# Antibody mutations against a YozE SAM-like domain

The target is a YozE SAM-like domain-containing protein from Microbacteriaceae.

Target sequence: MTYTFSGWLAKQSDRDDVVGELARSVQNDGLFPKHGDKAIFDGYFSADNTVAETRQAFERAWDEFEGLPG

Starting antibody Fv, numbered sequentially along each chain: VH: QVQLVESGGGVVQPGRSLRLSCAASGFTFSSYAMHWVRQAPGKGLEWVAVIKDDGSKKYYADSVKGRFTISRDNSKNTLYLQMNSLRAEDTAVYYCARHYSDPELGIRKMDIWGQGTMVTVSS VL: DIQMTQSPSTLSASVGDRVTITCRASQSVGDDLAWYQQKPGKAPKLLIYKASTLQSGVPLRFSGSGSGTEFTLTISSLQPDDFATYYCQQLNFPFTFGQGTKVEIK

The predicted pose of the binder on its target:
């Protein structure tokens, strides 16, 4: 049972959509947050060369994560 | 012998630019993300910036975003900080530090630090 | 941003005392917490990582505990070499340090 965004996202790496691409992009990144609220992860996805598509994928992933029961 | 050595500090007027260097030796530099951390005289440590091991991602503290640029040259084992539009509040000792991580063991730490280089911004 | 608050800001102690420093995060950082020692004119030195794991070469009198939002660094019997300033740091973006705790001779 995963209660963190990072834990949830790690389980999405086999998807064939933008959320799966996002999961794979952070899979081996030692800088990716393990904890924190949405603002912490938003800060990570706001690197100076992050494209709008990546930020949009993060927003979609976060919405799915927040929609989880419990 | 694992070592980080900063250089390029000095005294400059507000609005000017300065470039810091951090020379790495004794480890595979290209395998590690690298940080800049600063400390104003008599004050605490403040994180400034980090760059991914391959240089593909860069992150900045809000206080320096748009003015400072972190970069690296893995062929020269060197980390850089380009500091533009310097302000009095940028006065500090600047340290480079190695980011060690092991995702499988859940390890995250800044394990190796340089001795720092002093930047003074004053009229 | 995650705020990291240390207490106390300054601590006076004698050689042999048990010293306890606390660090509180404004939101959970799990065990992504490190402790550093810094002496005047020197770079910080890593003492503890992953909240409770001792860095190689650090004396056994240092220990760390806690997870989530509250963490403690303990020096079981203070030595002359331990008079320094101590910082906690959370290791998720934006890698926030606490404001420091200065340990002084009583």
């Amino acid at each position: 049972m995963t209660y963190t965004f990072s834990g949830w996202l790690a389980k999405q790496s086999d998807r064939d959509d933008v959320v799966g691409e996002l999961a794979r992009s952070v899979q081996n990144d030692g800088l990716f947050p393990k904890h924190g609220d949405k603002a912490i992860f938003d800060g990570y996805f706001s690197a100076d060369n992050t494209v709008a598509e990546t930020r949009q994928a993060f927003e979609r992933a976060w919405d799915e994560f927040e929609g989880l029961p419990g | 012998q694992v070592q980080l050595v900063e250089s390029g500090g000095g005294v400059v007027q507000p609005g000017r630019s300065l470039r810091l260097s951090c020379a790495a030796s004794g480890f595979t530099f290209s395998s590690y993300a690298m940080h800049w951390v600063r400390q104003a005289p008599g004050k605490g440590l403040e994180w400034v910036a980090v760059i991914k091991d391959d240089g593909s991602k860069k992150y900045y503290a809000d206080s320096v975003k748009g003015r400072f640029t972190i970069s690296r040259d893995n062929s020269k084992n060197t980390l850089y900080l380009q500091m533009n539009s310097l302000r009095a509040e940028d006065t500090a000792v600047y340290y480079c530090a190695r980011h060690y991580s092991d995702p499988e063991l859940g390890i995250r730490k800044m394990d190796i630090w340089g001795q720092g280089t002093m930047v003074t911004v004053s009229s | 941003d995650i705020q990291m608050t240390q207490s106390p800001s300054t601590l006076s102690a004698s050689v042999g005392d048990r010293v306890t420093i606390t660090c509180r995060a404004s939101q959970s950082v799990g065990d992504d917490l490190a402790w550093y020692q810094q002496k005047p004119g020197k770079a910080p030195k890593l003492l503890i990582y992953k909240a409770s794991t001792l860095q190689s070469g650090v004396p056994l009198r240092f220990s760390g505990s806690g997870s989530g939002t509250e963490f403690t660094l303990t020096i079981s019997s203070l030595q002359p070499d331990d008079f320094a300033t101590y910082y906690c740091q959370q290791l998720n973006f934006p890698f926030t340090f606490g404001q420091g705790t200065k340990v002084e001779i009583k």

All structures and binding effects here are computational estimates that experiments would have to confirm.

## Trial 1: VH A33->V + VL G30->F

VH A33 rests against target L31, while VL G30 only grazes target H35. What happens when both grow larger?

Result: The variant ranks worse than the starting design, which remains the incumbent. It has no reliably modelled pose, so contacts cannot explain the decline.

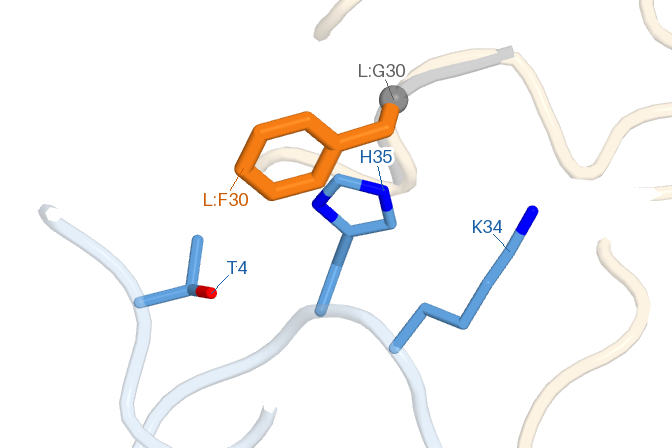
VL G30->F is overlaid on the earlier design's pose near target K34 and H35, with the old side chain gray, the new one orange and target residues blue. Throughout, dashed lines are the polar contacts of just the one model drawn; the text follows the consensus of the predictions, so the two can differ.

## Trial 2: VH P103->I + VL F93->L

VH P103, in CDR-H3, has no consistent target contact, and VL F93 lies against target G43. How do two branched aliphatic residues fare?

Result: Predicted affinity is higher, and this design becomes the incumbent. VH I103 covers target N28, D29 and G30, while VL L93 meets target Y44. The newly covered loop surface may explain the gain, though neither mutation is tested alone.

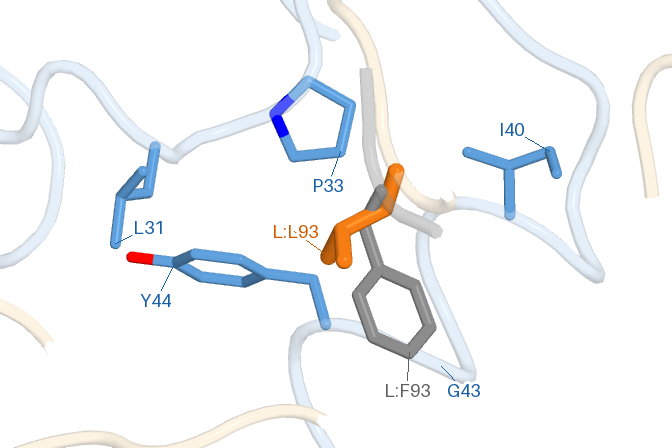
VL F93->L is shown with target P33, G43 and Y44.

## Trial 3: VH K52->Y + VL D32->H

VH K52 touches target D29 and L31, and VL D32 forms a salt bridge with target K34. Can aromatic rings replace these charges?

Result: The pair is predicted to be deleterious and is dropped. VH Y52 hydrogen-bonds to target D29, but VL H32 touches target K34 without a salt bridge. CDR-H3 also loses hydrogen bonds to target G30 and K34, and these polar losses plausibly outweigh the new bond.

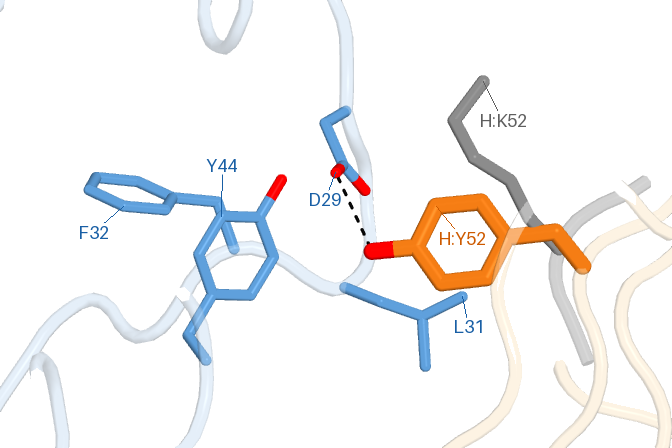
VH K52->Y is shown with target D29 and L31.

## Trial 4: VH K52->R + VL G30->K

VH K52 sits against target D29 and L31, with VL G30 at the edge of target H35. What do arginine and lysine bring?

Result: This variant is inferior by the score, so the incumbent stays. VH R52 forms a salt bridge with target D29, and VL K30 reaches target H35. However, VH I103 loses target D29, while VL Q27 and N92 each lose a hydrogen bond. The new contacts may be displacing useful ones.

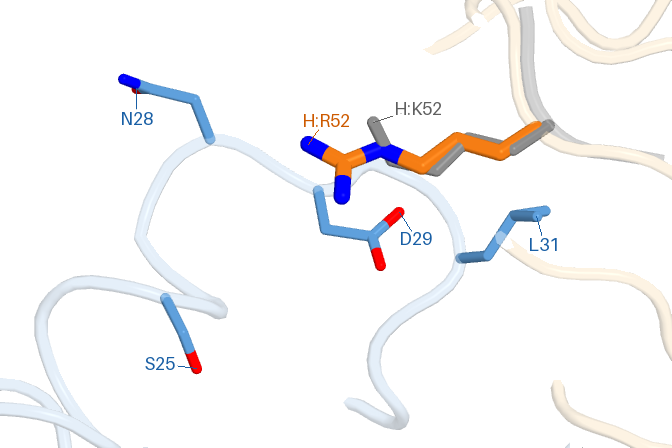
VH K52->R is shown with target N28, D29 and L31.

## Trial 5: VH K57->I + VH I103->L

VH K57 hydrogen-bonds to target Y44, and VH I103 spans target N28 through G30. What is the effect of removing an amine and moving a side-chain branch?

Result: Predicted affinity is lower, and neither mutation is kept. VH I57 cannot make the side-chain hydrogen bond, and VH L103 retains only target N28. Either loss could matter, and isoleucine's shape seems to cover this loop more fully.

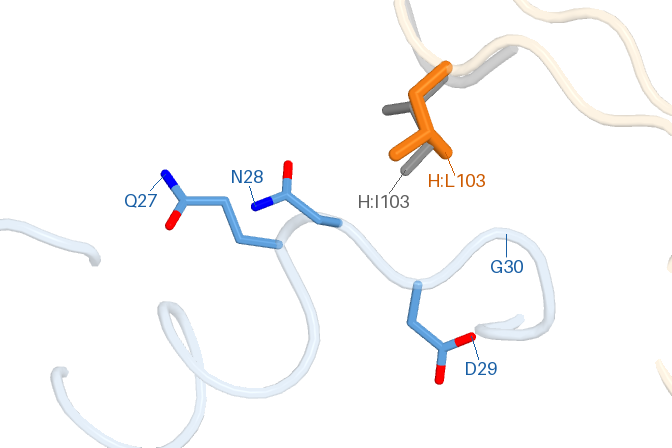
VH I103->L is shown with target N28, D29 and G30.

## Trial 6: VH I51->V + VL Q27->N

VH I51 scarcely reaches target L31, whereas VL Q27 hydrogen-bonds to both the backbone and side chain of target D37. What follows from shortening each by one carbon?

Result: The change is expected to hurt and is set aside. VH V51 has no lasting contact, and VL N27 keeps only the side-chain bond. Glutamine's extra reach may be needed to make both.

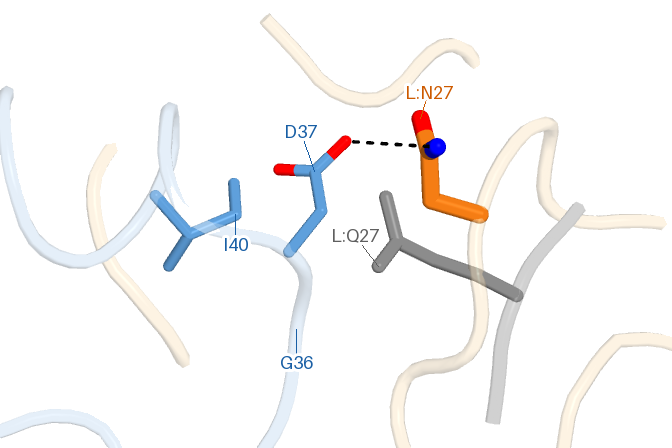
VL Q27->N is shown with target G36, D37 and I40.

## Trial 7: VL V29->L + VL G30->N

Both CDR-L1 residues just brush target H35. How does the design respond to larger side chains here?

Result: It ranks worse, leaving the incumbent in place. VL L29, S28 and D32 all gain contact with target H35, while VL N30 makes no stable contact. These gains do not explain the decline, though replacing glycine might strain the loop.

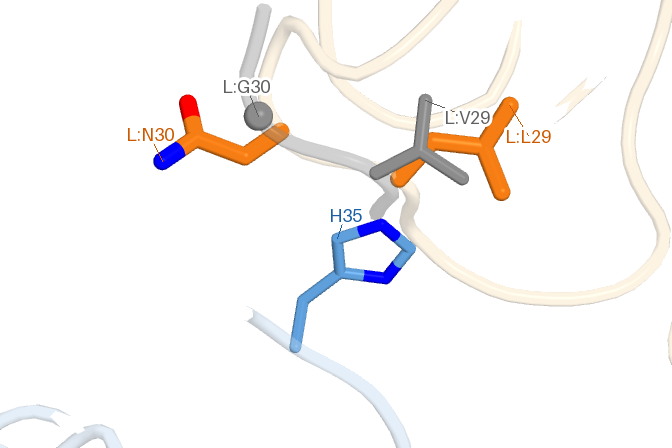
VL V29->L + VL G30->N are shown with target H35.

## Trial 8: VH R108->T + VL D32->N

VH R108 hydrogen-bonds to the backbone of target F32 but lies against the like-charged target K34, the salt-bridge partner of VL D32. What if both antibody charges go?

Result: Predicted affinity is much lower, and the pair is discarded. Both new residues make only glancing contact with target K34. Any relief from repulsion apparently fails to repay the lost hydrogen bond and salt bridge.

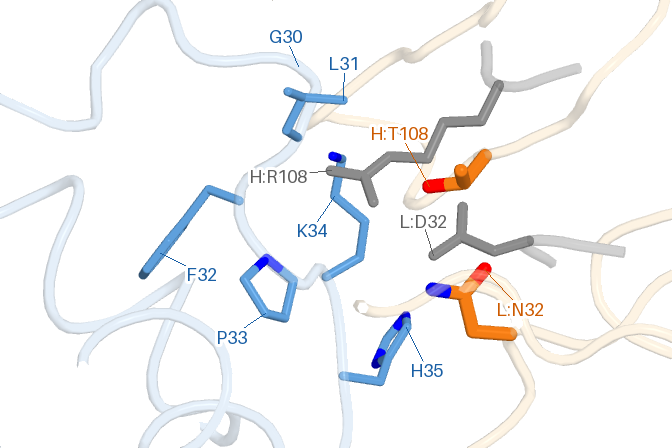
VH R108->T + VL D32->N are shown with target F32 and K34.

## Trial 9: VH S101->H + VH R108->Y

VH S101 skims target G30, and VH R108 contacts target K34 and the backbone of target F32. How do two rings fare in CDR-H3?

Result: The incumbent stands, as this variant is inferior by the score. Both rings lie against target G30, and VH Y108 also touches target K34. The bond to target F32 disappears, as it does with threonine, suggesting that arginine's long hydrogen-bond donor matters.

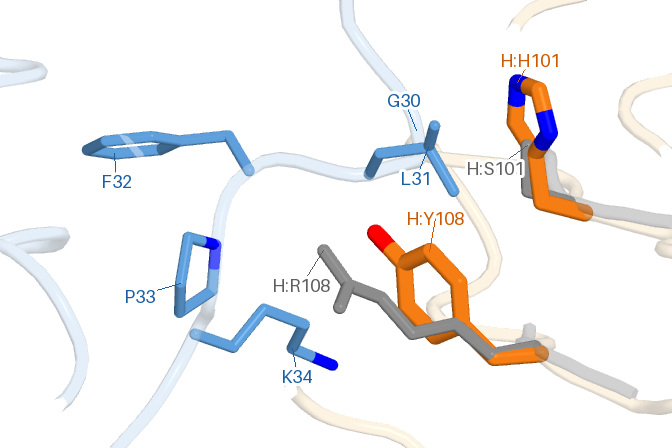
VH S101->H + VH R108->Y are shown with target G30, F32 and K34.

## Trial 10: VH K52->L + VL D32->W

VH K52 contacts target D29 and L31, and VL D32 pairs with target K34. Can hydrophobic side chains serve instead?

Result: The mutations are predicted to be strongly deleterious and are not kept. The pose is too uncertain to assign contacts. Tryptophan cannot form a salt bridge, which may contribute.

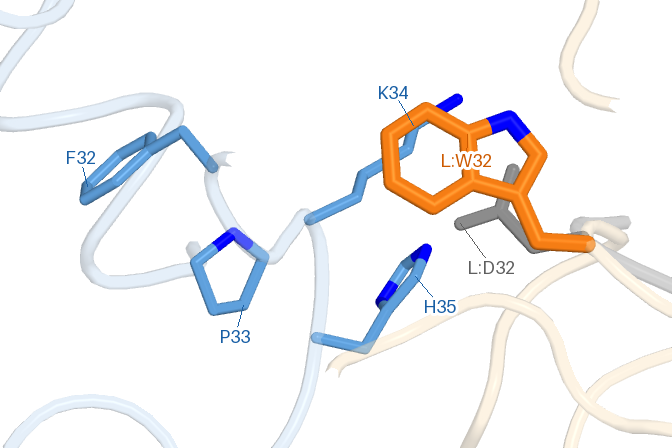
VL D32->W is shown with target K34 and H35.

## Trial 11: VH S101->D + VL G30->L

VH S101 lightly touches target G30, as VL G30 does target H35. What comes of an acid at the first site and leucine at the second?

Result: Predicted affinity is lower, so the incumbent holds. Each new residue contacts its neighbor more fully, but VH I103 loses target D29 and VH S56 loses a backbone hydrogen bond to target N49. Added bulk may shift the fit elsewhere.

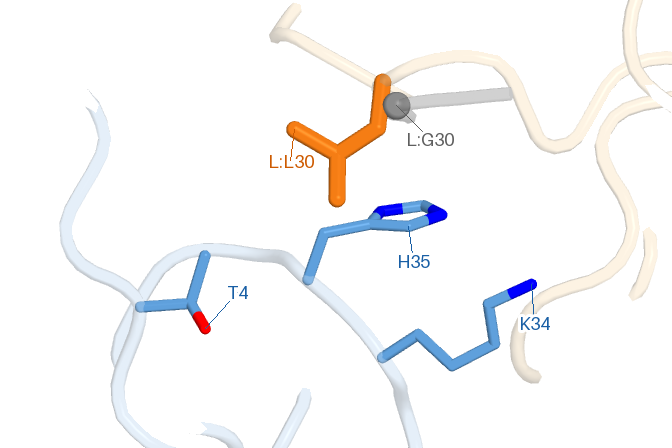
VL G30->L is shown with target K34 and H35.

## Trial 12: VH S101->G + VL N92->D

VH S101 borders target G30. VL N92 touches target P33 and H35 and hydrogen-bonds to the backbone of target K34 and H35. What does losing a side chain and adding a charge do?

Result: The variant ranks far worse and is dropped. VL D92 keeps those bonds, but VH G101 has no regular contact, and VH Y59 and H99 lose their bonds to the target backbone. A looser CDR-H3 or a partly buried charge could be responsible.

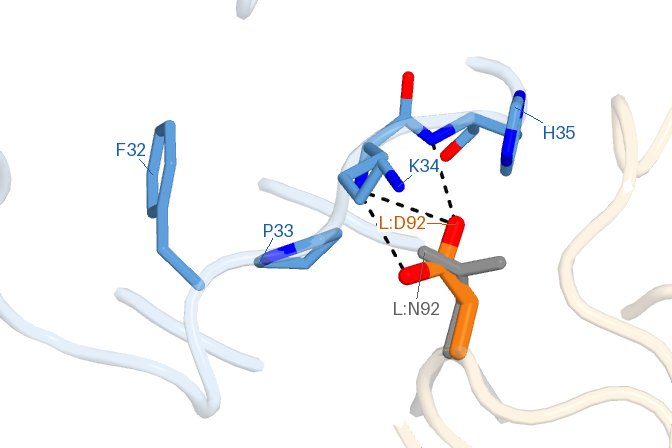
VL N92->D is shown with target P33, K34 and H35.

## Trial 13: VH G106->D + VL V29->I

The backbone of VH G106 hydrogen-bonds to target K34, and VL V29 grazes target H35. How does placing an acid beside that lysine work out?

Result: The pair is expected to hurt and is not carried forward. VH D106 trades the backbone bond for a salt bridge, and the VL I29 backbone bonds to target H35. The contacts offer no clear cause, though glycine may suit the loop's shape better.

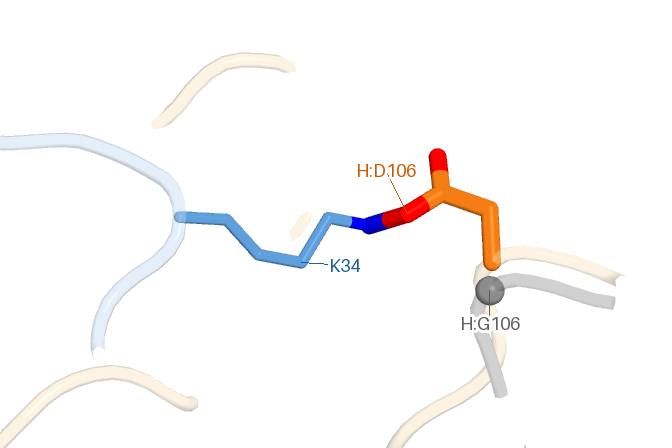
VH G106->D is shown with target K34.

## Trial 14: VL N92->R + VL F95->Y

VL N92 engages target P33 through H35, while VL F95 has marginal contact with target L31. What happens with an added positive charge and a hydroxyl?

Result: Predicted affinity is far lower, and the incumbent remains. No dependable pose emerges, so crowding or repulsion between VL R92 and target K34 is only a possibility.

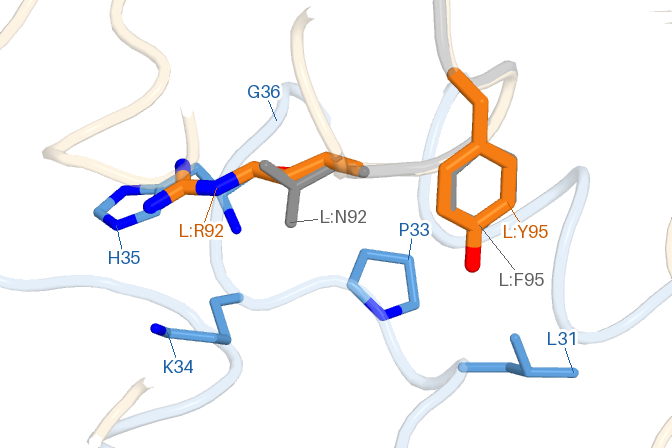
VL N92->R + VL F95->Y are overlaid on the earlier design's pose near target L31, P33, K34 and H35.

## Trial 15: VH A33->F + VH I103->S

VH A33 touches target L31, and VH I103 covers target N28 through G30. Can bulk move from one site to the other?

Result: The variant is markedly inferior by the score and is discarded. VH F33 contacts target G30 and L31, but VH H99 loses its hold on both, and VH S103 hardly reaches target N28. The ring probably crowds VH H99, while serine seems too small to cover the loop.

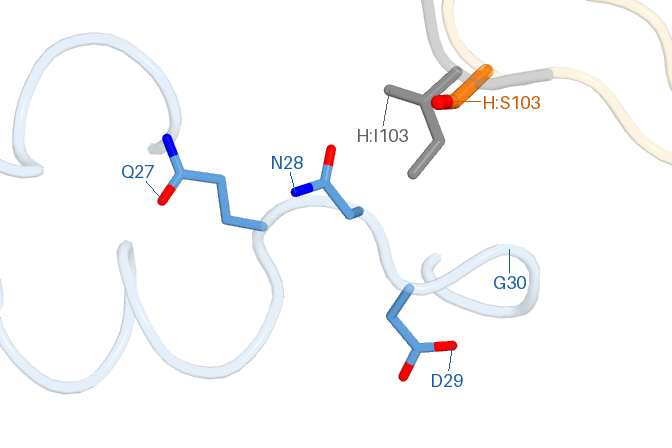
VH I103->S is shown with target N28, D29 and G30.

## Trial 16: VH Y59->N + VL G30->K

VH Y59 lies against target Y44 and A47 and hydrogen-bonds to the Y44 backbone. VL G30 brushes target H35. How do asparagine and lysine compare?

Result: They are predicted to be strongly deleterious, and neither is kept. VL K30 reaches target H35, but VH N59 only skims target G43, Y44 and A47. VL K30 also appears in the milder decline of trial 4, hinting that the lost ring is costly.

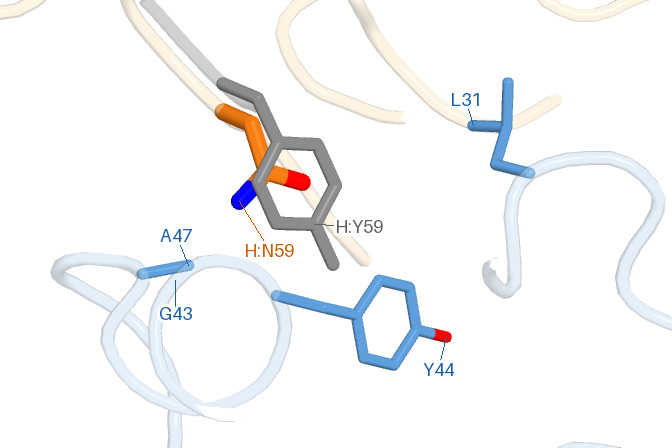
VH Y59->N is shown with target G43, Y44 and A47.

## Trial 17: VH Y59->W + VL L93->F

VH Y59 contacts target Y44 and A47, and VL L93 also touches target Y44. What is the effect of enlarging the first and restoring the starting residue at the second?

Result: This design ranks better and becomes the incumbent. VH W59 keeps tyrosine's contacts, including the backbone hydrogen bond, and adds target L31. VL F93 returns to target G43, VL F95 meets target L31, and VH K58 gains a backbone bond with target D48. Broader aromatic coverage plausibly helps, although the two mutations cannot be separated.

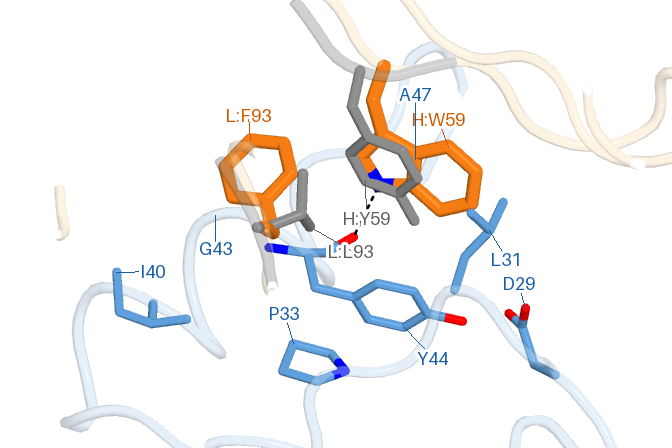
VH Y59->W + VL L93->F are shown with target L31, G43, Y44 and A47.

## Trial 18: VH K52->N + VL N92->V

VH K52 now only grazes target D29 and L31. VL N92 still touches target P33 and H35 and bonds to the backbone of target K34 and H35. How do a shorter polar residue and a small hydrophobic one fare?

Result: Predicted affinity is higher, and both mutations enter the incumbent. VH N52 just brushes target L31, and VL V92 touches target H35 without the hydrogen bonds. Elsewhere, VH K57 forms a salt bridge with target D29, VH R108 bonds to the target G30 backbone, and VL F93 reaches target P33. The compact replacements may let these neighbors settle closer.

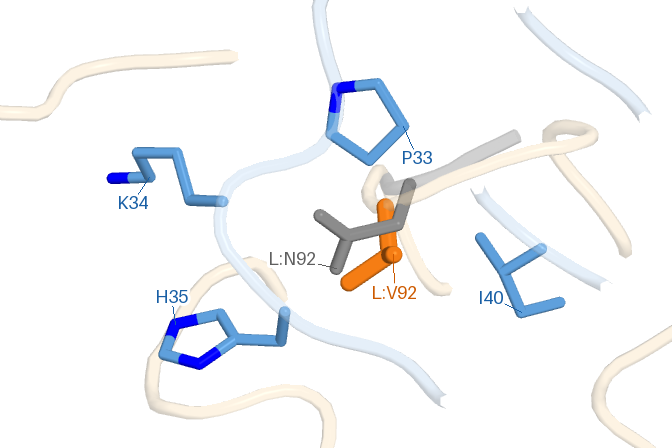
VL N92->V is shown with target P33, K34 and H35.

## The resulting design

The trial 18 design is the overall best, ranking far better than the start, with a confidently predicted interface. It carries VH K52->N + VH Y59->W + VH P103->I + VL N92->V.

Final sequence: VH: QVQLVESGGGVVQPGRSLRLSCAASGFTFSSYAMHWVRQAPGKGLEWVAVINDDGSKKWYADSVKGRFTISRDNSKNTLYLQMNSLRAEDTAVYYCARHYSDIELGIRKMDIWGQGTMVTVSS VL: DIQMTQSPSTLSASVGDRVTITCRASQSVGDDLAWYQQKPGKAPKLLIYKASTLQSGVPLRFSGSGSGTEFTLTISSLQPDDFATYYCQQLVFPFTFGQGTKVEIK

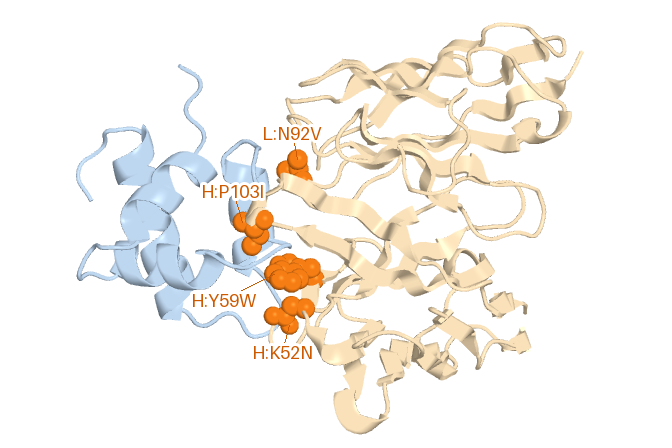
The whole complex shows the target in pale blue, the antibody in pale orange and side chains that differ from the start as orange spheres.

## What this target wants

The predictions favor hydrophobic cover of the target's N28 to H35 loop and the patch around its Y44. A large aromatic at VH 59 spans target L31, Y44 and A47, and isoleucine at VH 103 covers target N28 through G30. VH A33, VH V50 and VL F95 also meet target L31, while VL F93 lies over target P33, G43 and Y44.

Polar anchors complete the modelled interface. VL D32 pairs with target K34, VH K57 with target D29, and VL Q27 hydrogen-bonds to target D37. VH H99 and R108 bond to the loop's backbone. Compact, uncharged residues are favored at VH 52 and VL 92.

The predictions disfavor enlarging VH A33 or VL V29, replacing VH S101, VH G106 or VL G30, putting a charge at VL 92, and giving up VL D32 or VH R108. Extra contact with target H35, or a new salt bridge, does not by itself ensure higher predicted affinity. Because every trial pairs two mutations, these preferences for single positions remain inferences.